Fitting a helical minibinder to a YhcH/YjgK/YiaL family protein

The chemical problem at this site was to cover aromatic side chains and exposed backbone while accommodating the charged residues scattered among them. The target was a bacterial YhcH/YjgK/YiaL family protein, and the binder was a 71-residue miniprotein. All structures and binding effects described here were computed, and none was measured.

Target sequence: MIYDEFENIGLYCKQGDKLHRALKYAFGFDLSQPDGEYEVEGREIFAKVQTYETAPAEEKKFESHKEYYDIQVLRSGCERQDISLGQKLEPLGEYDPHKDVIKLKAPQIYSSIVMEPGKFAVFYPQDIHRPNCNLNGKCKVRKICMKVKI

Starting binder: GAVADFRAARARLRAAGLPPEELAALELKLEVALYAKYFRAQQTGDSSIMSPEERKEFQKYHNRENGLSRQ

Structure prediction before any mutation:
């Protein structure tokens, strides 16, 4: 996974890479536009713009993705995400091919990151994460999740 | 006039005779700085953070990249 500030994207990509194009879309998104899905390059790169309230971590499930990697950029609010790297994927249920998501048993060891405007995270298929968790209580979040096909 | 602090910075960079890889990395940093201004202006609702010339350059950059991405 990647977790860094936008000004540091040059450490991870070159001009024209999929990651570069997706990050620019997310950071350059016009906030007057409504929530929903936006096709940037058909289904190869698309954006999901969502507004929600965070919840207690125990109400959320760990997940991973199979066909796309996620690039997450918050445009308002803040949230905690729990992250477990290098762990075996242990399914709780069936893979959902329409949402490209599988819910996972909680790993015994995990770390947490703070998502806030100005930062981005990249979750590859092996990156187990539990998103949308309260940081300091309930928070309203607007998030852009870029989906980039592998 | 106050034509593009961004344009002047980009022109000076391209005229510096740098090795291609170094030039590309610095051009990426310049582009990122432009996007960061746009981001901040949106976050704060303060349109004065980004000059009209900078906003025009941002829009060209953003539209050009999207056009290239859709080919």
């Amino acid at each position: 996974m990647i977790y860094d500030e936008f000004e540091n994207i040059g450490l991870y990509c070159k001009q024209g890479d999929k990651l570069h194009r997706a990050l620019k879309y997310a950071f350059g998104f016009d906030l007057s536009q409504p929530d929903g899905e936006y096709e940037v390059e058909g289904r190869e790169i698309f954006a999901k713009v969502q507004t929600y309230e965070t919840a207690p971590a125990e109400e959320k499930k760990f997940e991973s993705h199979k066909e796309y990697y996620d690039i997450q950029v918050l445009r308002s609010g803040c949230e905690r995400q729990d992250i477990s790297l290098g762990q075996k994927l242990e399914p709780l249920g069936e893979y959902d091919p329409h949402k490209d998501v599988i819910k996972l048993k909680a790993p015994q060891i995990y770390s947490s990151i703070v998502m806030e405007p100005g930062k981005f995270a990249v979750f590859y298929p092996q990156d187990i994460h539990r998103p949308n968790c309260n940081l300091n209580g309930k928070c309203k979040v607007r998030k852009i999740c870029m989906k980039v096909k592998i | 006039g106050a034509v593009a602090d961004f344009r002047a910075a980009r022109a000076r960079l391209r005229a510096a005779g740098l090795p291609p890889e170094e030039l590309a990395a610095l051009e990426l940093k310049l582009e990122v700085a432009l996007y960061a201004k746009y981001f901040r202006a949106q976050q704060t609702g303060d349109s004065s953070i980004m000059s009209p010339e900078e906003r025009k350059e941002f829009q060209k950059y953003h539209n050009r990249e999207n056009g290239l991405s859709r080919q």

The binder met the target with its second and third helices. These lay against the target helix carrying His20, Lys24, Tyr25, Phe27 and Gly28, and reached Phe6 on one side and Leu31 and Arg75 on the other. Each mutant was compared with the reference, meaning the best design up to that point, initially the starting binder.

E27P was predicted to bind far worse. Binder Glu27, in helix 2, only grazed target Gln15, as did the proline. Contacts shifted elsewhere, with Leu28 leaving target His20 and Gln43 losing its hydrogen bond to the Arg75 backbone. Proline cannot donate a backbone hydrogen bond, so it probably distorted the helix.

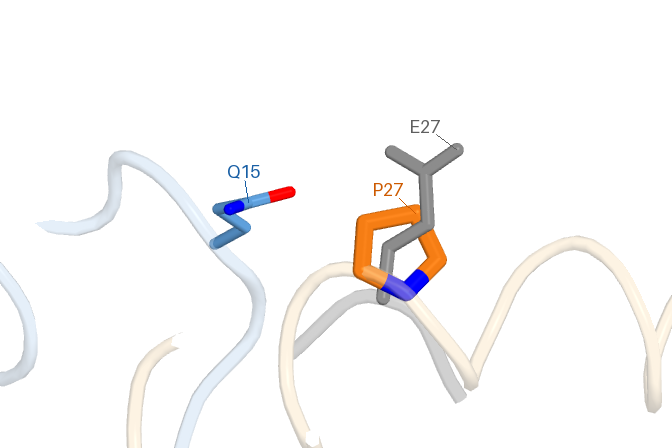
E27P beside target Gln15, with the old side chain in gray, the new one in orange and the target in blue. Dashes in these pictures mark polar contacts in a single prediction; a bond that most other predictions lack is treated as absent in the text.

Y35K lowered predicted affinity sharply. Binder Tyr35, in helix 2, had rested against target Phe6, Lys24 and Gly28, whereas the lysine mutant could not be placed reliably. Glycine leaves room for a ring to lie close to a helix, and a flexible cation near Lys24 was likely a poor substitute.

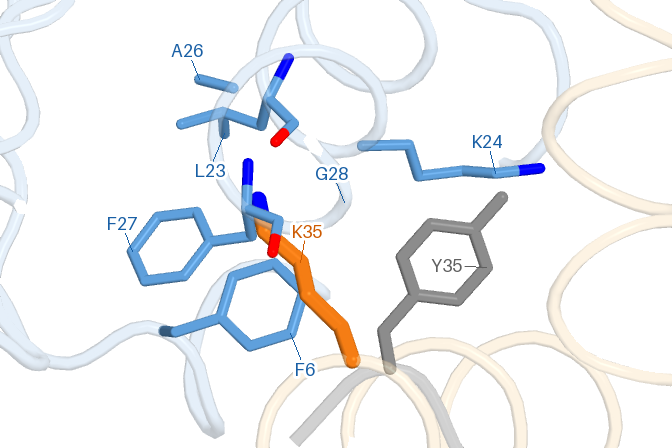
Y35K laid onto the reference pose, with target residues including Phe6, Lys24, Phe27 and Gly28.

With Y35Q, the modelled interaction got much weaker. Glutamine kept the Phe6 contact and hydrogen-bonded to the Lys24 backbone, but no longer covered Gly28. Binder Glu31, Gln42 and Gln43 lost hydrogen bonds, although Arg40 gained a salt bridge to target Glu7. Together, the lysine and glutamine results suggested that this position needed the broad face of a ring.

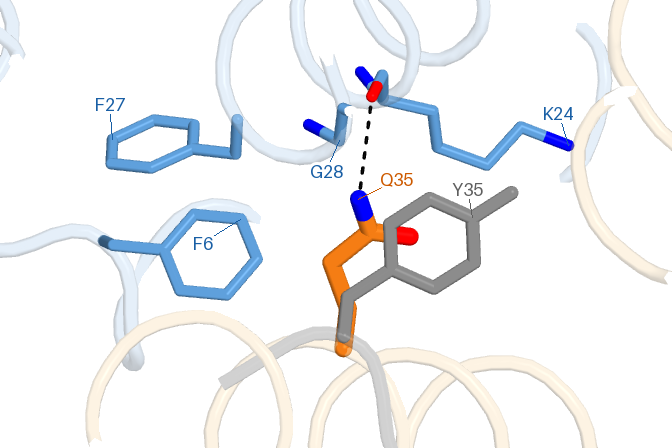
Y35Q with target Phe6, Lys24, Phe27 and Gly28.

R70F ranked lower. Neither side chain at this helix 3 position touched the target consistently. Binder Phe39 lost target Gly118, Phe58 lost Gly28, and Gln43 lost a hydrogen bond to Arg75, but why a distant swap should do this was unclear.

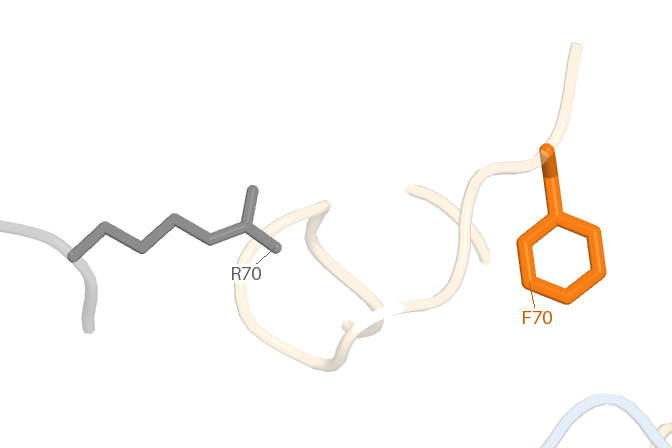
R70F with the old binder laid onto the new pose and no target residue close enough to draw.

V32E caused a large decrease in predicted affinity. Binder Val32, in helix 2, had nestled against target Phe6, Glu7 and Ile9, and the mutant had no dependable placement. A carboxylate there would plausibly be partly buried against nonpolar groups and repelled by Glu7.

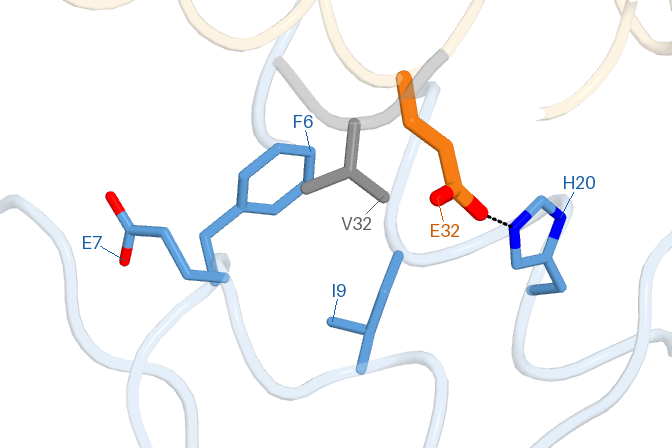
V32E with target Phe6, Glu7, Ile9 and His20.

K37R was predicted to bind worse. Lysine and arginine alike made no lasting target contact from this spot in helix 2. Binder His62 slipped off target Tyr25, but the contacts offered no clear link to so conservative a swap.

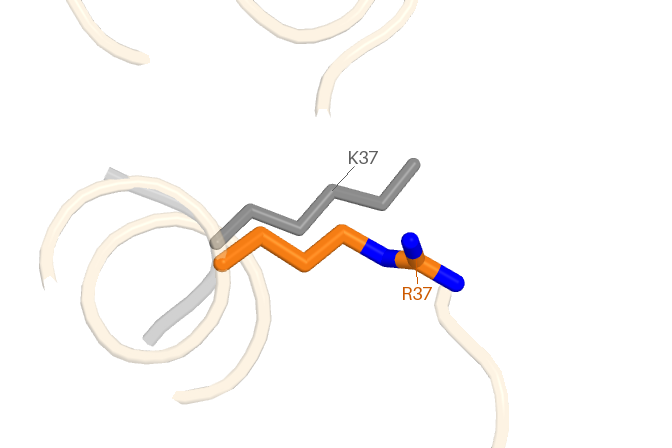
K37R, with no target residue near enough to be shown.

V32Y ranked far lower. In place of valine's fit against target Phe6, Glu7 and Ile9, there was no trustworthy model of the complex. Tyrosine is uncharged, so this result and the glutamate one pointed to limited room as a shared problem.

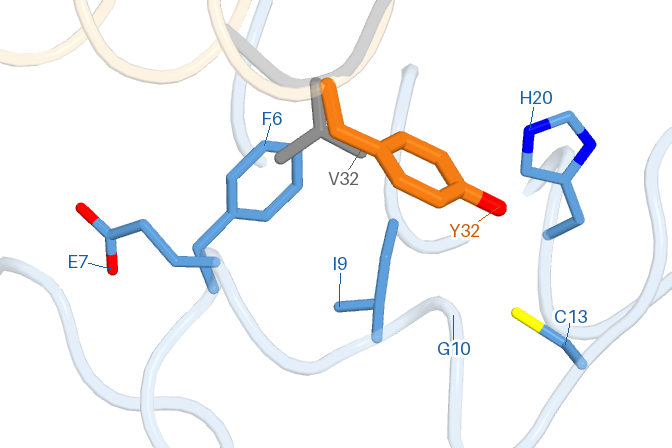
V32Y with target Phe6, Glu7, Ile9, Gly10, Cys13 and His20.

E31A made the modelled interaction much weaker. Binder Glu31, in helix 2, had hydrogen-bonded to target His20 and lain along Lys24, forming a salt bridge with it. Alanine can supply neither polar interaction, and the mutant's position on the target was uncertain. The acid appeared to be an anchor.

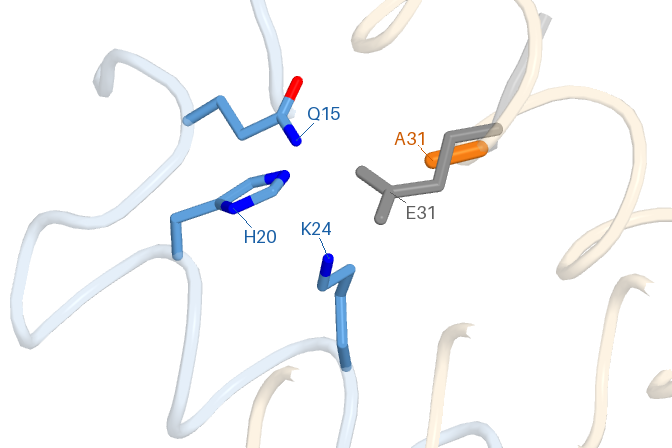
E31A with target Gln15, His20 and Lys24.

V32T increased predicted affinity. Threonine kept valine's contacts with target Phe6 and Ile9 but dropped the one with Glu7. Nearby, binder Leu28 reached Lys14, and Glu31 traded its His20 hydrogen bond for one to Gln15. Unlike glutamate or tyrosine, threonine preserves valine's compact, branched shape, and its hydroxyl may have suited the polar edge of the patch. This mutant became the reference.

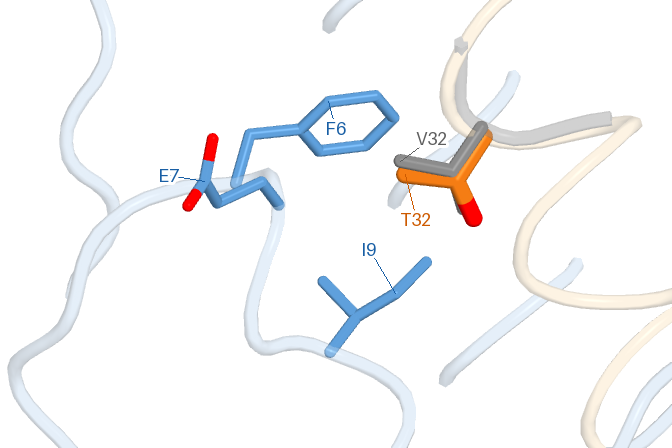
V32T with target Phe6, Glu7 and Ile9.

E65D ranked worse than the Thr32 reference. Binder Glu65, in helix 3, formed a salt bridge with target Lys24, and aspartate did too, while Ala36 gained a contact with Phe6. The contacts therefore did not explain the drop. Aspartate's shorter reach or lower helix propensity may have contributed.

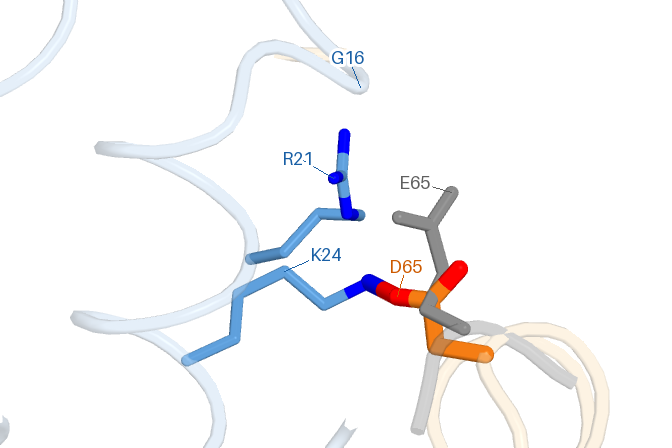
E65D with target Gly16, Arg21 and Lys24.

For Q42Y, predicted affinity fell steeply. Binder Gln42, in helix 2, had leaned on target Leu31 and hydrogen-bonded to its backbone. The tyrosine mutant could not be positioned with confidence, perhaps because a rigid ring was too bulky beside that loop.

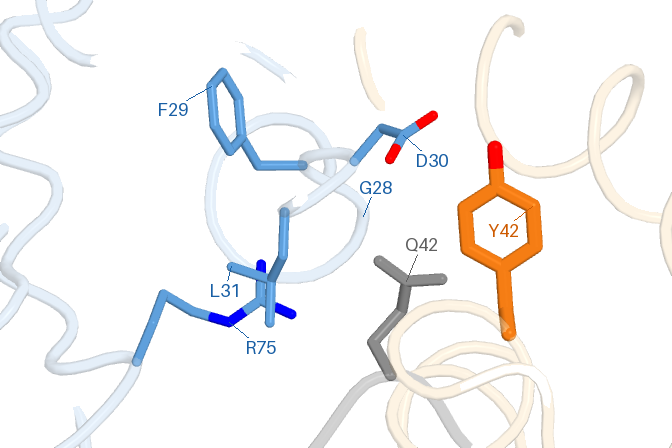
Q42Y laid onto the reference pose, with target Gly28, Phe29, Asp30, Leu31 and Arg75.

Q42M left predicted affinity about the same. Methionine gave up glutamine's hold on target Leu31 and merely brushed Arg75. Elsewhere, binder Tyr35 reached Phe27, Ala36 reached Glu7, and Glu27 replaced Glu31 as the partner of Gln15. The Leu31 hydrogen bond thus seemed dispensable, leaving shape as the likelier trouble with tyrosine. The reference kept Gln42.

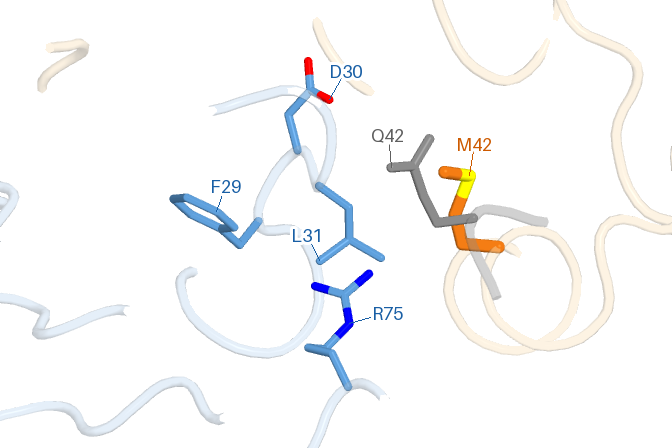
Q42M with target Phe29, Asp30, Leu31 and Arg75.

F58P was predicted to bind much worse. Binder Phe58, in helix 3, had covered target Gly28, which proline scarcely reached. Glu31 also stopped lying against Lys24, though Gln42 and Tyr61 found new hydrogen bonds to the target backbone. Losing the ring and disturbing the helix could both have mattered, and this swap did not separate them.

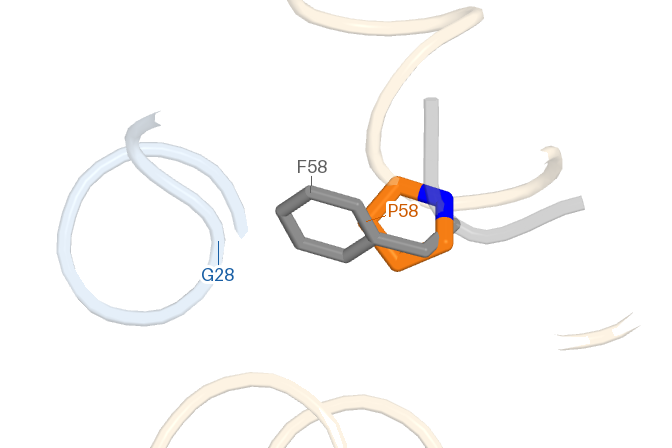
F58P near target Gly28, with the old binder laid onto the new pose.

L28F weakened the modelled interaction. Binder Leu28, in helix 2, touched target Lys14, Gln15 and His20, and phenylalanine extended this to Ile9, Gly10 and Cys13. In helix 3, however, Phe58 came off Gly28 and His62 came off Tyr25. The larger ring may have tilted the binder, gaining local contact at the other helix's expense.

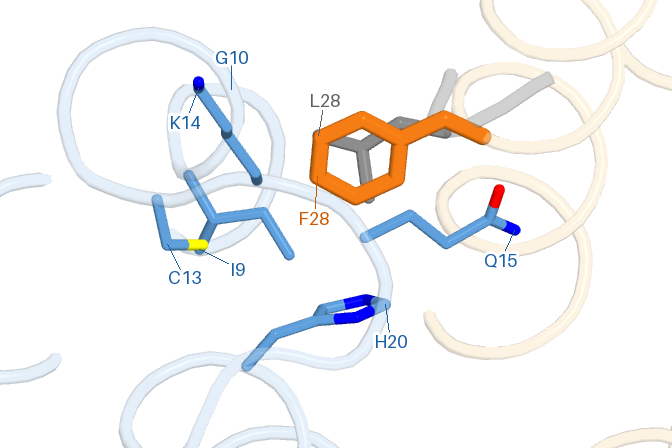
L28F with target Ile9, Gly10, Cys13, Lys14, Gln15 and His20.

N66Y was predicted to bind better. Binder Asn66, in helix 3, had only skimmed target Tyr25 and Val40. Tyrosine settled against both, as well as Lys24, and hydrogen-bonded to the backbone of Arg21 and Tyr25. Its ring probably filled space that asparagine left open while its hydroxyl reached polar backbone atoms. Binder Ala36 also met Phe6, Glu27 took over the Gln15 hydrogen bond from Glu31, and Gln42 lost its bond to Leu31. The design carrying V32T+N66Y became the reference.

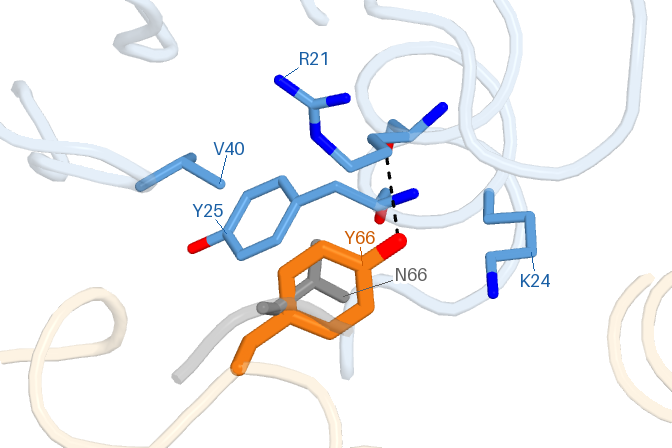
N66Y with target Arg21, Lys24, Tyr25 and Val40.

E65D, now beside Tyr66, ranked far lower. Aspartate again preserved glutamate's salt bridge to target Lys24. The Gln15 hydrogen bond passed back from binder Glu27 to Glu31, and Gln42 regained its bond to Leu31. These shifts did not account for the loss, but in both backgrounds the predictions preferred the longer acid.

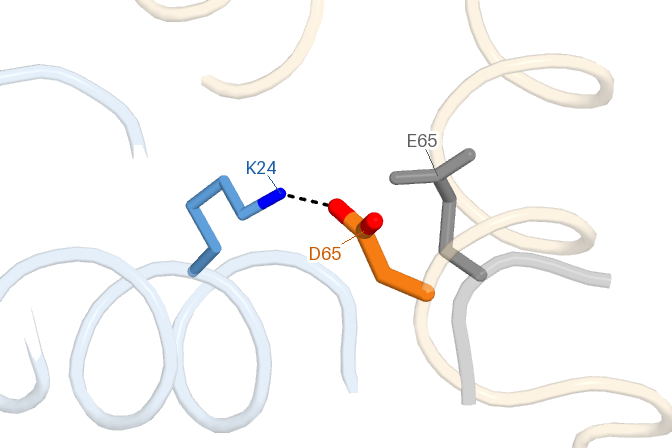
E65D in the Tyr66 background, with target Lys24.

L28F in the same background greatly decreased predicted affinity. Leucine had touched target Gln15 and His20, and phenylalanine added Ile9, Gly10, Cys13 and Lys14. The hydrogen bonds to Gln15 and Leu31 shifted as in the preceding mutant. Once more, binder Phe58 lost Gly28 and His62 lost Tyr25, supporting the idea that bulk here unseated helix 3.

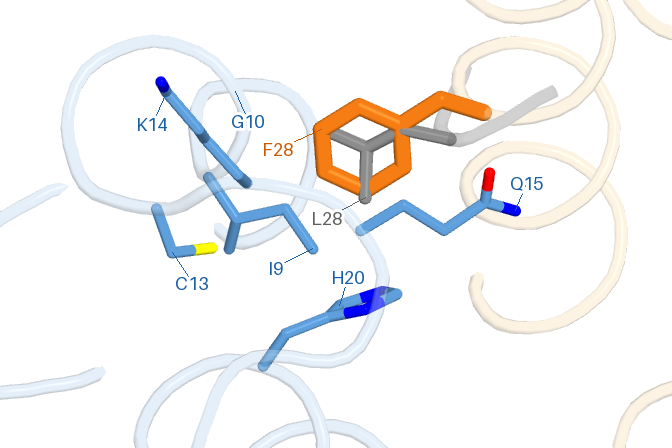
L28F in the Tyr66 background, with target Ile9, Gly10, Cys13, Lys14, Gln15 and His20.

The best design overall was V32T+N66Y. It ranked far better than the starting binder, and its interface was predicted with confidence.

Final binder: GAVADFRAARARLRAAGLPPEELAALELKLETALYAKYFRAQQTGDSSIMSPEERKEFQKYHNREYGLSRQ

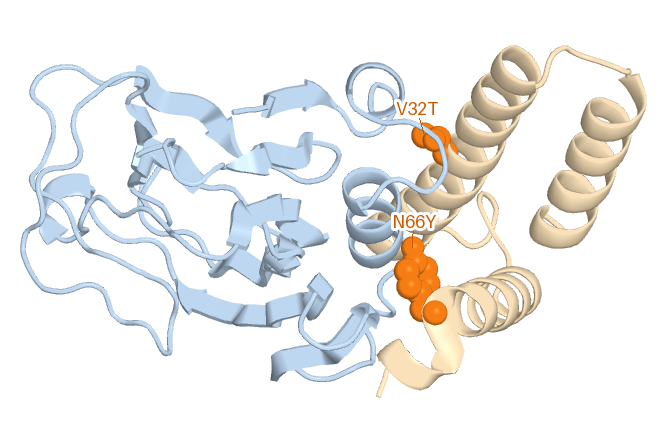
The final complex, with the target in pale blue, the binder in pale orange and the changed side chains, Thr32 and Tyr66, as orange spheres.

For this target, the predictions favored aromatic cover over the helix bearing Lys24, Tyr25 and Gly28. Binder Tyr35 and Phe58 lay over Gly28, while Tyr66 combined ring contact with backbone hydrogen bonds. They also favored glutamates at binder positions 31 and 65 to pair with target Lys24, a small branched residue at 32 against Phe6 and Ile9, ideally threonine among those tried, and leucine at 28. Binder Tyr38 and His62 added cover over Gly28, and Phe39 and Gln43 reached target Arg75 and Pro117, though none of these was varied. Position 42 tolerated flexible glutamine or methionine.

The predictions disfavored proline in the contacting helices, aromatic bulk at 28, 32 or 42, an acid at 32, lysine or glutamine at 35, and removing or shortening the acids that met Lys24. Even swaps away from the interface, at 37 and 70, ranked lower. Extra contacts at one position were not favored when they came with a loss of cover over target Tyr25 and Gly28.